The target was a UPF0033 domain-containing protein: MTEKLDITGKVCPFCVLSVDQKLKTMQTGDTLTVLCDHGSAATGSIPEYAEMKGWKSSVKLIEHGLWEIIITKS

The starting antibody Fv, numbered sequentially along each chain, was: VH: EVQLVQSGAEVKKPGSSVKVSCKASGGTFRDYVISWVRQAPGQGLEWMGGIDAEFGIANYAQKFQGRVTITADESTSTAYMELSSLRSEDTAVYYCARPVTGGDAIGIWGQGTLVTVSS VL: NFMLTQPHSVSESPGKTVTISCTRSSGSIGQSPFYWYQQRPGSAPTTVIYRDTKRPSGVPDRFSGSIDSSSNSASLTISGLKTEDEADYYCQSFDNSSSVYVFGGGTKLTVL

A model of the two together, with the target as the first chain:
Amino acid sequence: MTEKLDITGKVCPFCVLSVDQKLKTMQTGDTLTVLCDHGSAATGSIPEYAEMKGWKSSVKLIEHGLWEIIITKS
Amino acid sequence: EVQLVQSGAEVKKPGSSVKVSCKASGGTFRDYVISWVRQAPGQGLEWMGGIDAEFGIANYAQKFQGRVTITADESTSTAYMELSSLRSEDTAVYYCARPVTGGDAIGIWGQGTLVTVSS
Amino acid sequence: NFMLTQPHSVSESPGKTVTISCTRSSGSIGQSPFYWYQQRPGSAPTTVIYRDTKRPSGVPDRFSGSIDSSSNSASLTISGLKTEDEADYYCQSFDNSSSVYVFGGGTKLTVL
């Protein structure tokens, strides 16, 4: 299933913490779409979190200062 | 509309504590990151600390570490800042704010709370 | 830890354009979003720019924000300057290394 999480307005370390809390409620094979406006989290911390879990992620810049991160819980 | 309403002005003696409240209306409180910023007479804005209402975890500027406590009460949609061991240089207007936000209605500031510390 | 440096004051005539700079002392400006606040005398600050370039609802489109990576600075530009724009202006960002917010020192804008 695909779930959405809007973490715009959050800063480190709460961006990753919010993503982690949401993914803990999800099943293996589910996909989370994260909307994030904090560059260091969107392009660094969140993808690194997914990598540490062994999960796939992708990052897309939607517009200036706004990113979409897709994480597949595997 | 999102609004932040602060408690009223206070006059305090040196060595005492003050606790300022910041009640949020509109939106979902757990989504808020609330900052506390003060401004001494004729001076600029100084960040004191903030709290992530989702996690109830605060962080503080080093200058205020050990003297400031920031909390949030989700049931009343209210954040609090308590400053202890007051000195005359703590005389300032204290603001709560959501300077880090998502969406279009962003960066709401409370009206400010004047705290006067006098002997 | 970084500092944000703003000019102490700027002035310009009504109808003209002014730009207020905010230079980040260390680390890439792209690490965290920038915010701009307007504070009229005796009033609380209000947000005029968020996420580097965005205007909150109700802020006139003559206010604009920009980022210049080469100078590691943010800018607030006010075109069609009006007397009611006379205020103090603060930039603000977030320091990821210490998890604290950082304000610029403020810029007094005078409209003559």

All structures and effects on binding described here were computed rather than measured, and they may be mistaken.

The first variant combined heavy T101Y + light S99A. Heavy Thr101, in CDR-H3, had only grazed target Thr8, Gly9 and Asp37, while light Ser99, in CDR-L3, lay just within reach of target Cys12 and Pro13. The variant ranked far lower than the starting design, which remained the current lead. It could not be placed reliably on the target, so no contacts explained the loss.

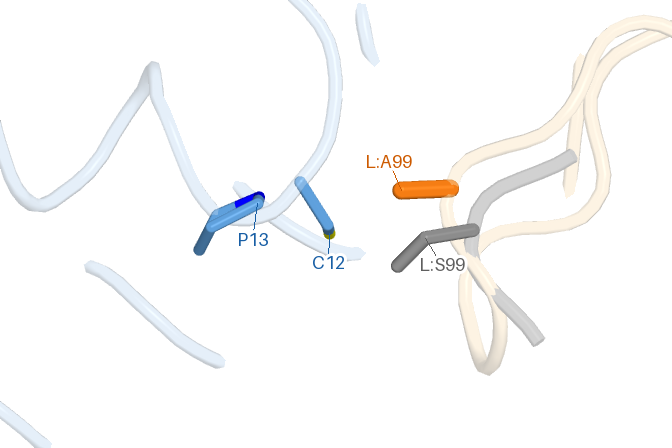
Light S99A, laid onto the earlier pose near target Cys12 and Pro13, with the old side chain gray, the new one orange and the target blue. Here and below, any dashes link polar atoms that lie close in one sampled model; the discussion ignores those that don't recur across predictions.

In heavy G102K + light D52S, the CDR-H3 glycine had brushed target Thr8, and the CDR-L2 aspartate had rested against target His64 and hydrogen-bonded to it. Computed binding went up, and the variant became the current lead. Heavy Lys102 lay against target Asp6 and hydrogen-bonded to the backbone of Asp6 and Thr8, while light Ser52 preserved the interactions with His64. CDR-L1 traded some contacts, gaining backbone hydrogen bonds to target His64 and Gly39. Lysine's reach may have helped, as may the removal of a negative charge near target Glu63.

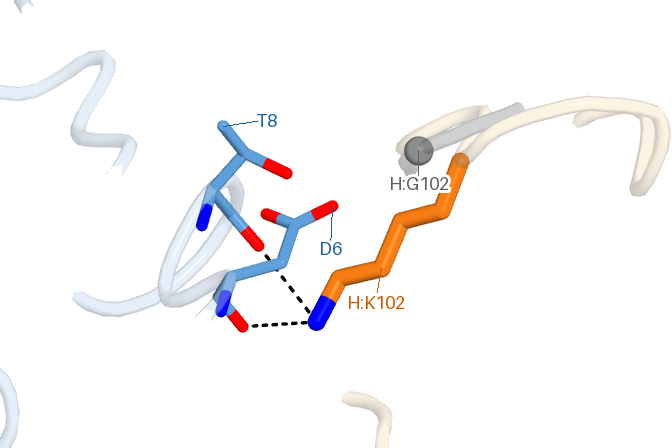
Heavy G102K beside target Asp6 and Thr8, with the old binder laid onto the new pose.

Heavy E54K + light S32G altered a CDR-H2 glutamate that formed a salt bridge with target Lys10 and a CDR-L1 serine at the fringe of target Asp37, His64 and Gly65. This pair underperformed the current lead in silico. Heavy Lys54 hydrogen-bonded to target Gln21 instead, and light Gly32 stayed peripheral. The new bond probably did not repay the cost of reversing a charge beside Lys10.

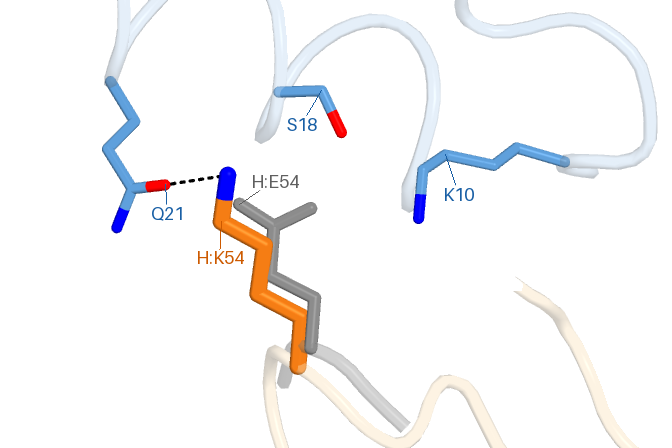
Heavy E54K with target Lys10, Ser18 and Gln21.

Both mutations in heavy D52Y + heavy I57V lay in CDR-H2. Each original residue touched target Phe14, and the aspartate also paired with target Lys10. The variant ranked lower. Heavy Tyr52 lay against target Lys10, Val11 and Phe14 and hydrogen-bonded to the Val11 backbone, while heavy Val57 still reached Phe14. The salt bridge was gone, which suggested that a neutral ring was a poor substitute for a complementary charge.

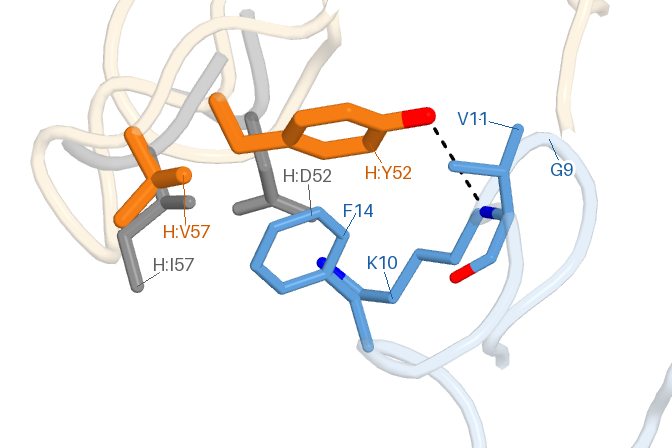
Heavy D52Y + heavy I57V with target Lys10, Val11 and Phe14.

Light K54R + light Y101R replaced a CDR-L2 lysine that was salt-bridged to target Glu63 and a CDR-L3 tyrosine that skimmed target Gly9 and Val11. The variant outperformed the current lead in silico and took its place. Light Arg54 retained the salt bridge, and light Arg101 remained in marginal contact. Elsewhere, heavy Glu54 regained a hydrogen bond to target Ser18, and light Gln31 added contacts with target Gly39 and Ser40. Since the mutated sites kept the same partners, the benefit may have been indirect.

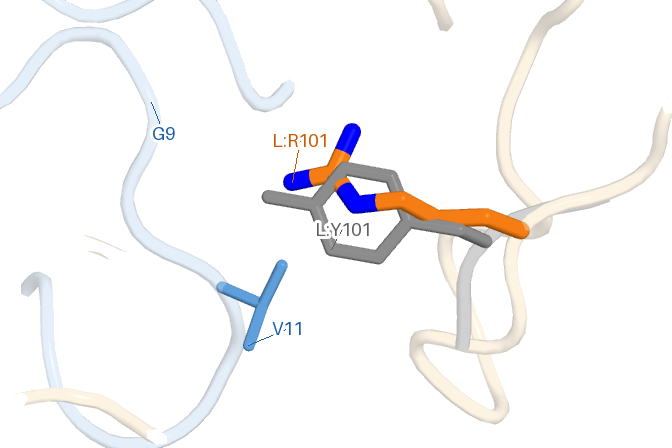
Light Y101R near target Gly9 and Val11.

In heavy R30L + light S99M, the CDR-H1 arginine had no lasting contact with the target, whereas the serine by now rested on target Val11. Computed binding went down sharply. Heavy Leu30 likewise found no partner, and light Met99 reached both Val11 and Cys12 of the target. Heavy Val33, however, lost target Lys10, heavy Glu54 lost its bond to Ser18, and light Gln31 no longer pressed on Gly39. These scattered losses hinted at a shifted fit that could not be traced to either mutation alone.

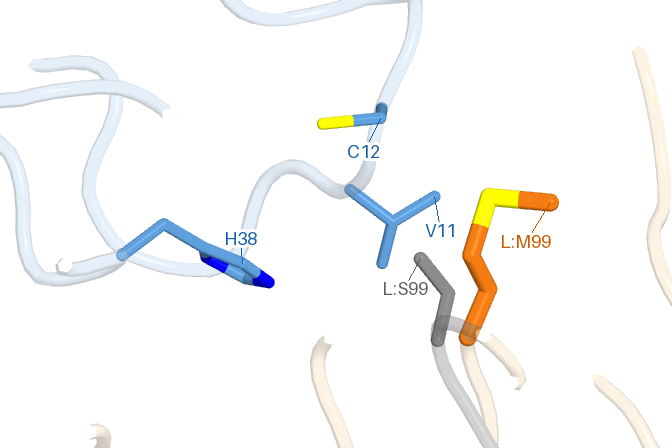
Light S99M with target Val11, Cys12 and His38.

Light R51F + light N96Q involved a CDR-L2 arginine lying against target Leu66 and a CDR-L3 asparagine that hydrogen-bonded to target His38 and Ser40 and to the backbone of Gly39 and Ser40. The pair ranked lower than the current lead. Light Phe51 spread across target Thr8, Asp37 and Leu66. Light Gln96 kept the side-chain bonds but lost those to the backbone, perhaps because its extra methylene carried the amide out of register.

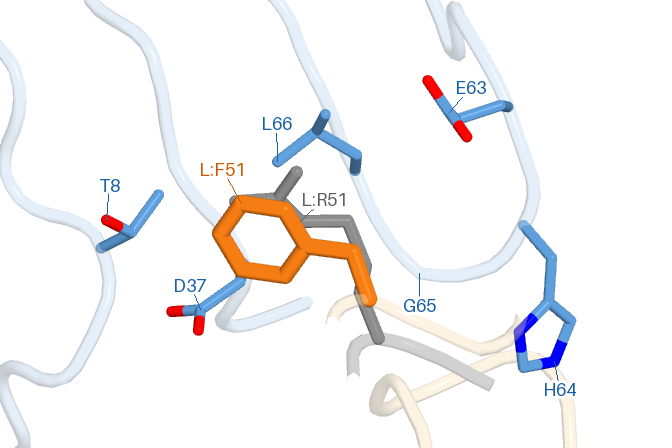
Light R51F with target residues including Thr8, Asp37 and Leu66.

Light R54G + light N96Q changed the same asparagine, bonded to the target from His38 to Ser40, together with the arginine paired with target Glu63. This variant underperformed by a wide margin in silico. Light Gly54 made no steady contact, and light Gln96 held only a contact with target His38 and a bond to the Ser40 backbone. The drop exceeded that of the previous N96Q variant, consistent with an important role for the Glu63 salt bridge, although glycine may also have loosened the loop.

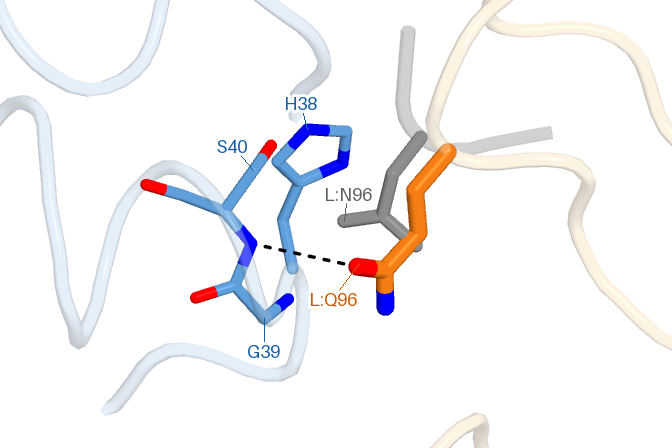
Light N96Q beside target His38, Gly39 and Ser40.

Heavy V33Y + heavy E54S affected two neighbours of target Lys10. The CDR-H1 valine leaned on it, and the glutamate paired with its charge while also bonding to target Ser18. Computed binding went down. Heavy Tyr33 settled on target Val11, and heavy Ser54 scarcely reached the lysine. Losing both nonpolar and ionic contact with Lys10 was the likely cost.

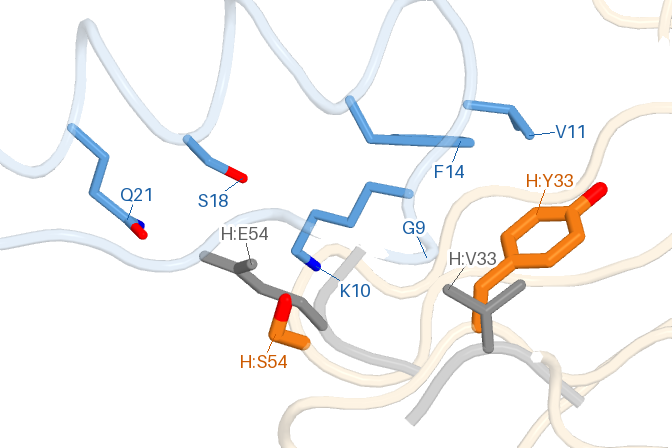
Heavy V33Y + heavy E54S with target Lys10, Val11 and Ser18.

In heavy D52Y + heavy F55Y, the aspartate had engaged target Lys10 and Phe14, and the CDR-H2 phenylalanine had covered Phe14, Leu17 and Gln21 on a target helix. The result ranked far lower. Heavy Tyr52 again touched target Lys10 and Phe14 and bonded to the Val11 backbone, while heavy Tyr55 kept only Phe14 and Leu17. Heavy Glu54 also lost its salt bridge, leaving Lys10 without either acidic partner, which may account for the size of the fall.

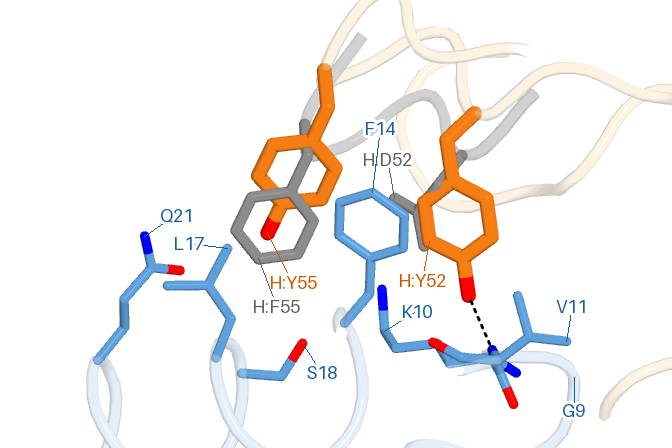
Heavy D52Y + heavy F55Y with target Lys10, Phe14, Leu17 and Gln21.

Heavy V33A + light Q31H replaced the valine beside target Lys10 and a CDR-L1 glutamine that lay against target Gly39 and bonded to the backbone of Gly39 and Ser40. In silico, the variant underperformed badly. Heavy Ala33 merely grazed target Gly9. Light His31 kept only the backbone-to-backbone bond with Gly39, which needs no particular side chain, and light Asn96 lost hold of target His38. Thinner contact at both patches probably contributed.

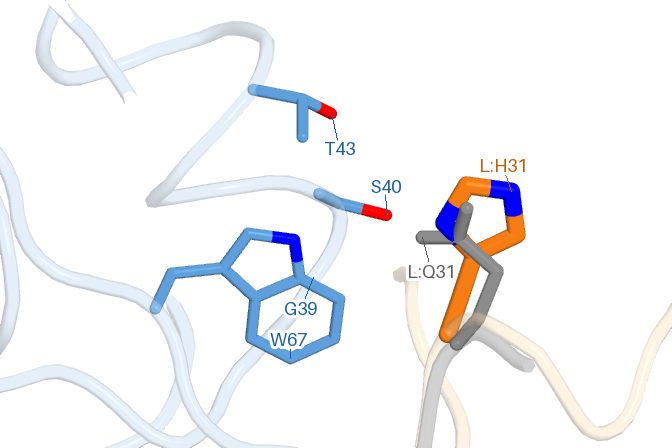
Light Q31H with target Gly39, Ser40, Thr43 and Trp67.

Next came heavy F55A + light S99T, at the phenylalanine spanning target Phe14, Leu17 and Gln21 and the serine on target Val11. Computed binding went down steeply. Heavy Ala55 reached only Phe14, while light Thr99 kept Val11 and added target Cys12. A methyl group cannot cover a helix face as a phenyl ring does, so lost hydrophobic contact was a plausible cause, though the threonine could not be ruled out.

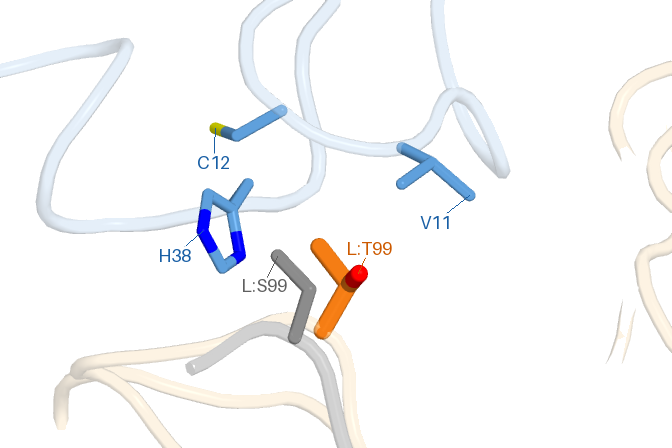
Light S99T near target Val11, Cys12 and His38.

Heavy P99L + light P33H exchanged two prolines, one in CDR-H3 that faintly touched target Gly9 and one in CDR-L1 that sat against target Asp37 and Gly65. The variant ranked much lower than the current lead. Heavy Leu99 had no stable partner, light His33 kept the proline's contacts, and other heavy-chain contacts were reshuffled. The local contacts explained little; the prolines may have served to hold their loops in shape.

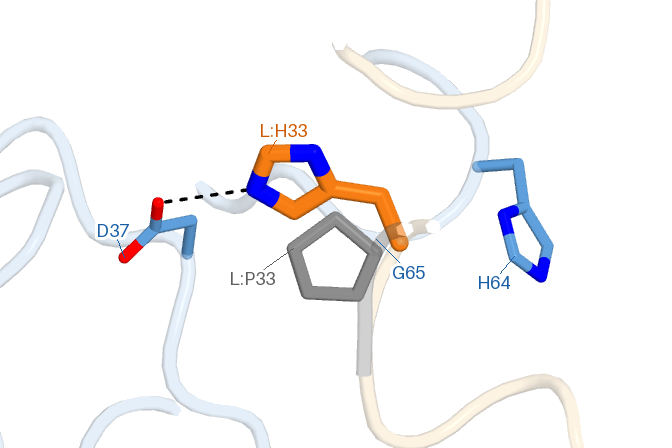
Light P33H with target Asp37, His64 and Gly65.

In light G30H + light R51W, the CDR-L1 glycine had bordered target His64 and Trp67, and the arginine had lain on target Leu66. The combination underperformed in silico. Light His30 remained peripheral, whereas light Trp51 touched target Thr8 and Leu66 and hydrogen-bonded to Asp37. As in the R51F variant, heavy Thr101 lost target Thr8 and light Gln31 eased off Gly39. An aromatic ring at light position 51 may therefore have gained contacts at the expense of other loops.

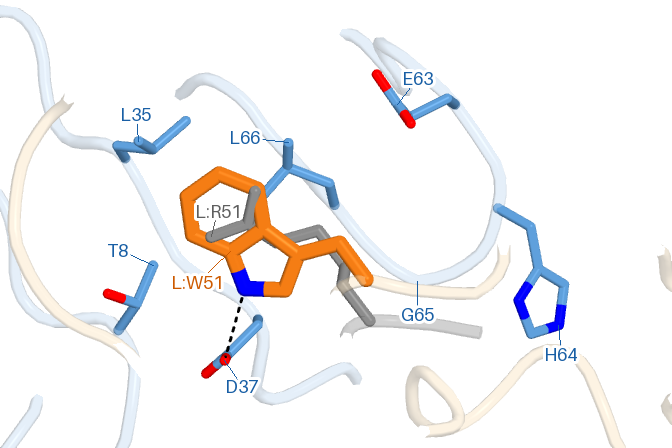
Light R51W with target residues including Thr8, Asp37, Glu63 and Leu66.

Heavy I57M + light F94L altered the isoleucine on target Phe14 and a CDR-L3 phenylalanine on target His38. This variant ranked higher and became the current lead. Heavy Met57 stayed on Phe14, light Leu94 contacted target Val11 instead of His38, and heavy Phe55 extended to target Ser18, although light Asn96 lost its hydrogen bond to His38. The flexible methionine and smaller leucine may have fitted this nonpolar surface more comfortably, but their contributions could not be separated.

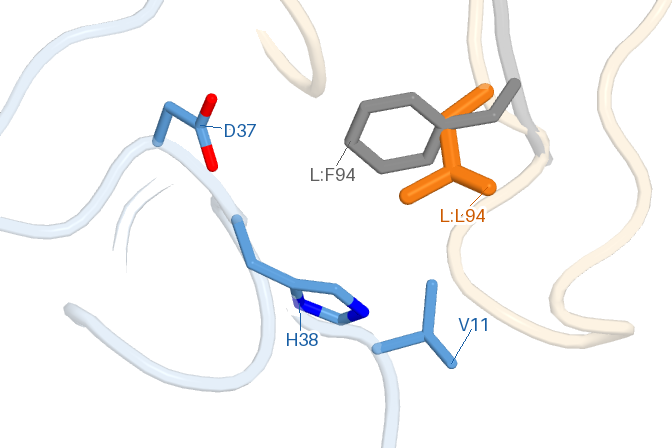
Light F94L with target Val11, Asp37 and His38.

Light Q31L + light S99D changed the glutamine whose backbone bonded to target Gly39 and the serine resting on target Val11. Computed binding was essentially unchanged, and the current lead was kept. Light Leu31 preserved the backbone bond and nestled against Gly39. Light Asp99 kept Val11 and added hydrogen bonds to target His38 and the Cys12 backbone. The cost of stripping water from a carboxylate may have offset the added contacts.

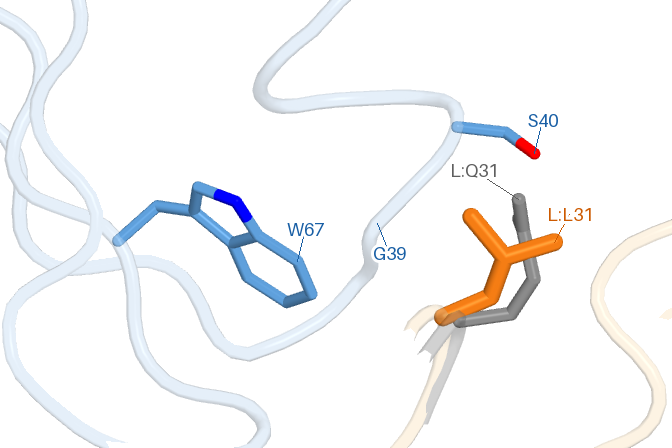
Light Q31L beside target Gly39, Ser40 and Trp67.

The best design overall carried heavy I57M + G102K and light D52S + K54R + F94L + Y101R. It ranked far higher than the start, and its interface was predicted with confidence.

Its sequence was: VH: EVQLVQSGAEVKKPGSSVKVSCKASGGTFRDYVISWVRQAPGQGLEWMGGIDAEFGMANYAQKFQGRVTITADESTSTAYMELSSLRSEDTAVYYCARPVTKGDAIGIWGQGTLVTVSS VL: NFMLTQPHSVSESPGKTVTISCTRSSGSIGQSPFYWYQQRPGSAPTTVIYRSTRRPSGVPDRFSGSIDSSSNSASLTISGLKTEDEADYYCQSLDNSSSVRVFGGGTKLTVL

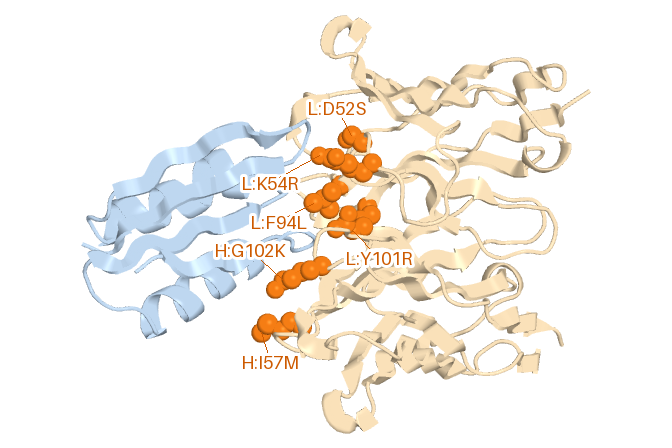
The final complex, with the target pale blue, the binder pale orange and the side chains that differ from the start as orange spheres.

The predictions favored a binder that met target Lys10 with acidic side chains at heavy 52 and 54, flanked by heavy Val33, and that covered the helix around target Phe14 with hydrophobic heavy Phe55 and Met57. On the light chain, they favored a positive charge at position 54 for target Glu63, a small polar residue at 52 for His64, and the short amide of light Asn96 for Gly39 and Ser40. Backbone hydrogen bonds from CDR-L1 supported these contacts. The best design also placed light Leu94 on target Val11 and used long basic side chains, heavy Lys102 and light Arg101, to reach the target backbone at Asp6 and Gly9.

Because mutations came in pairs, each single-site preference remained an inference. With that limit, the predictions argued against removing the salt bridges to target Lys10 or Glu63, shrinking heavy Phe55, lengthening light Asn96, placing aromatic rings at light 51, or replacing heavy Pro99 and light Pro33 together. Added contacts at one position tended not to pay when they came with the loss of charge pairing or of established contacts elsewhere.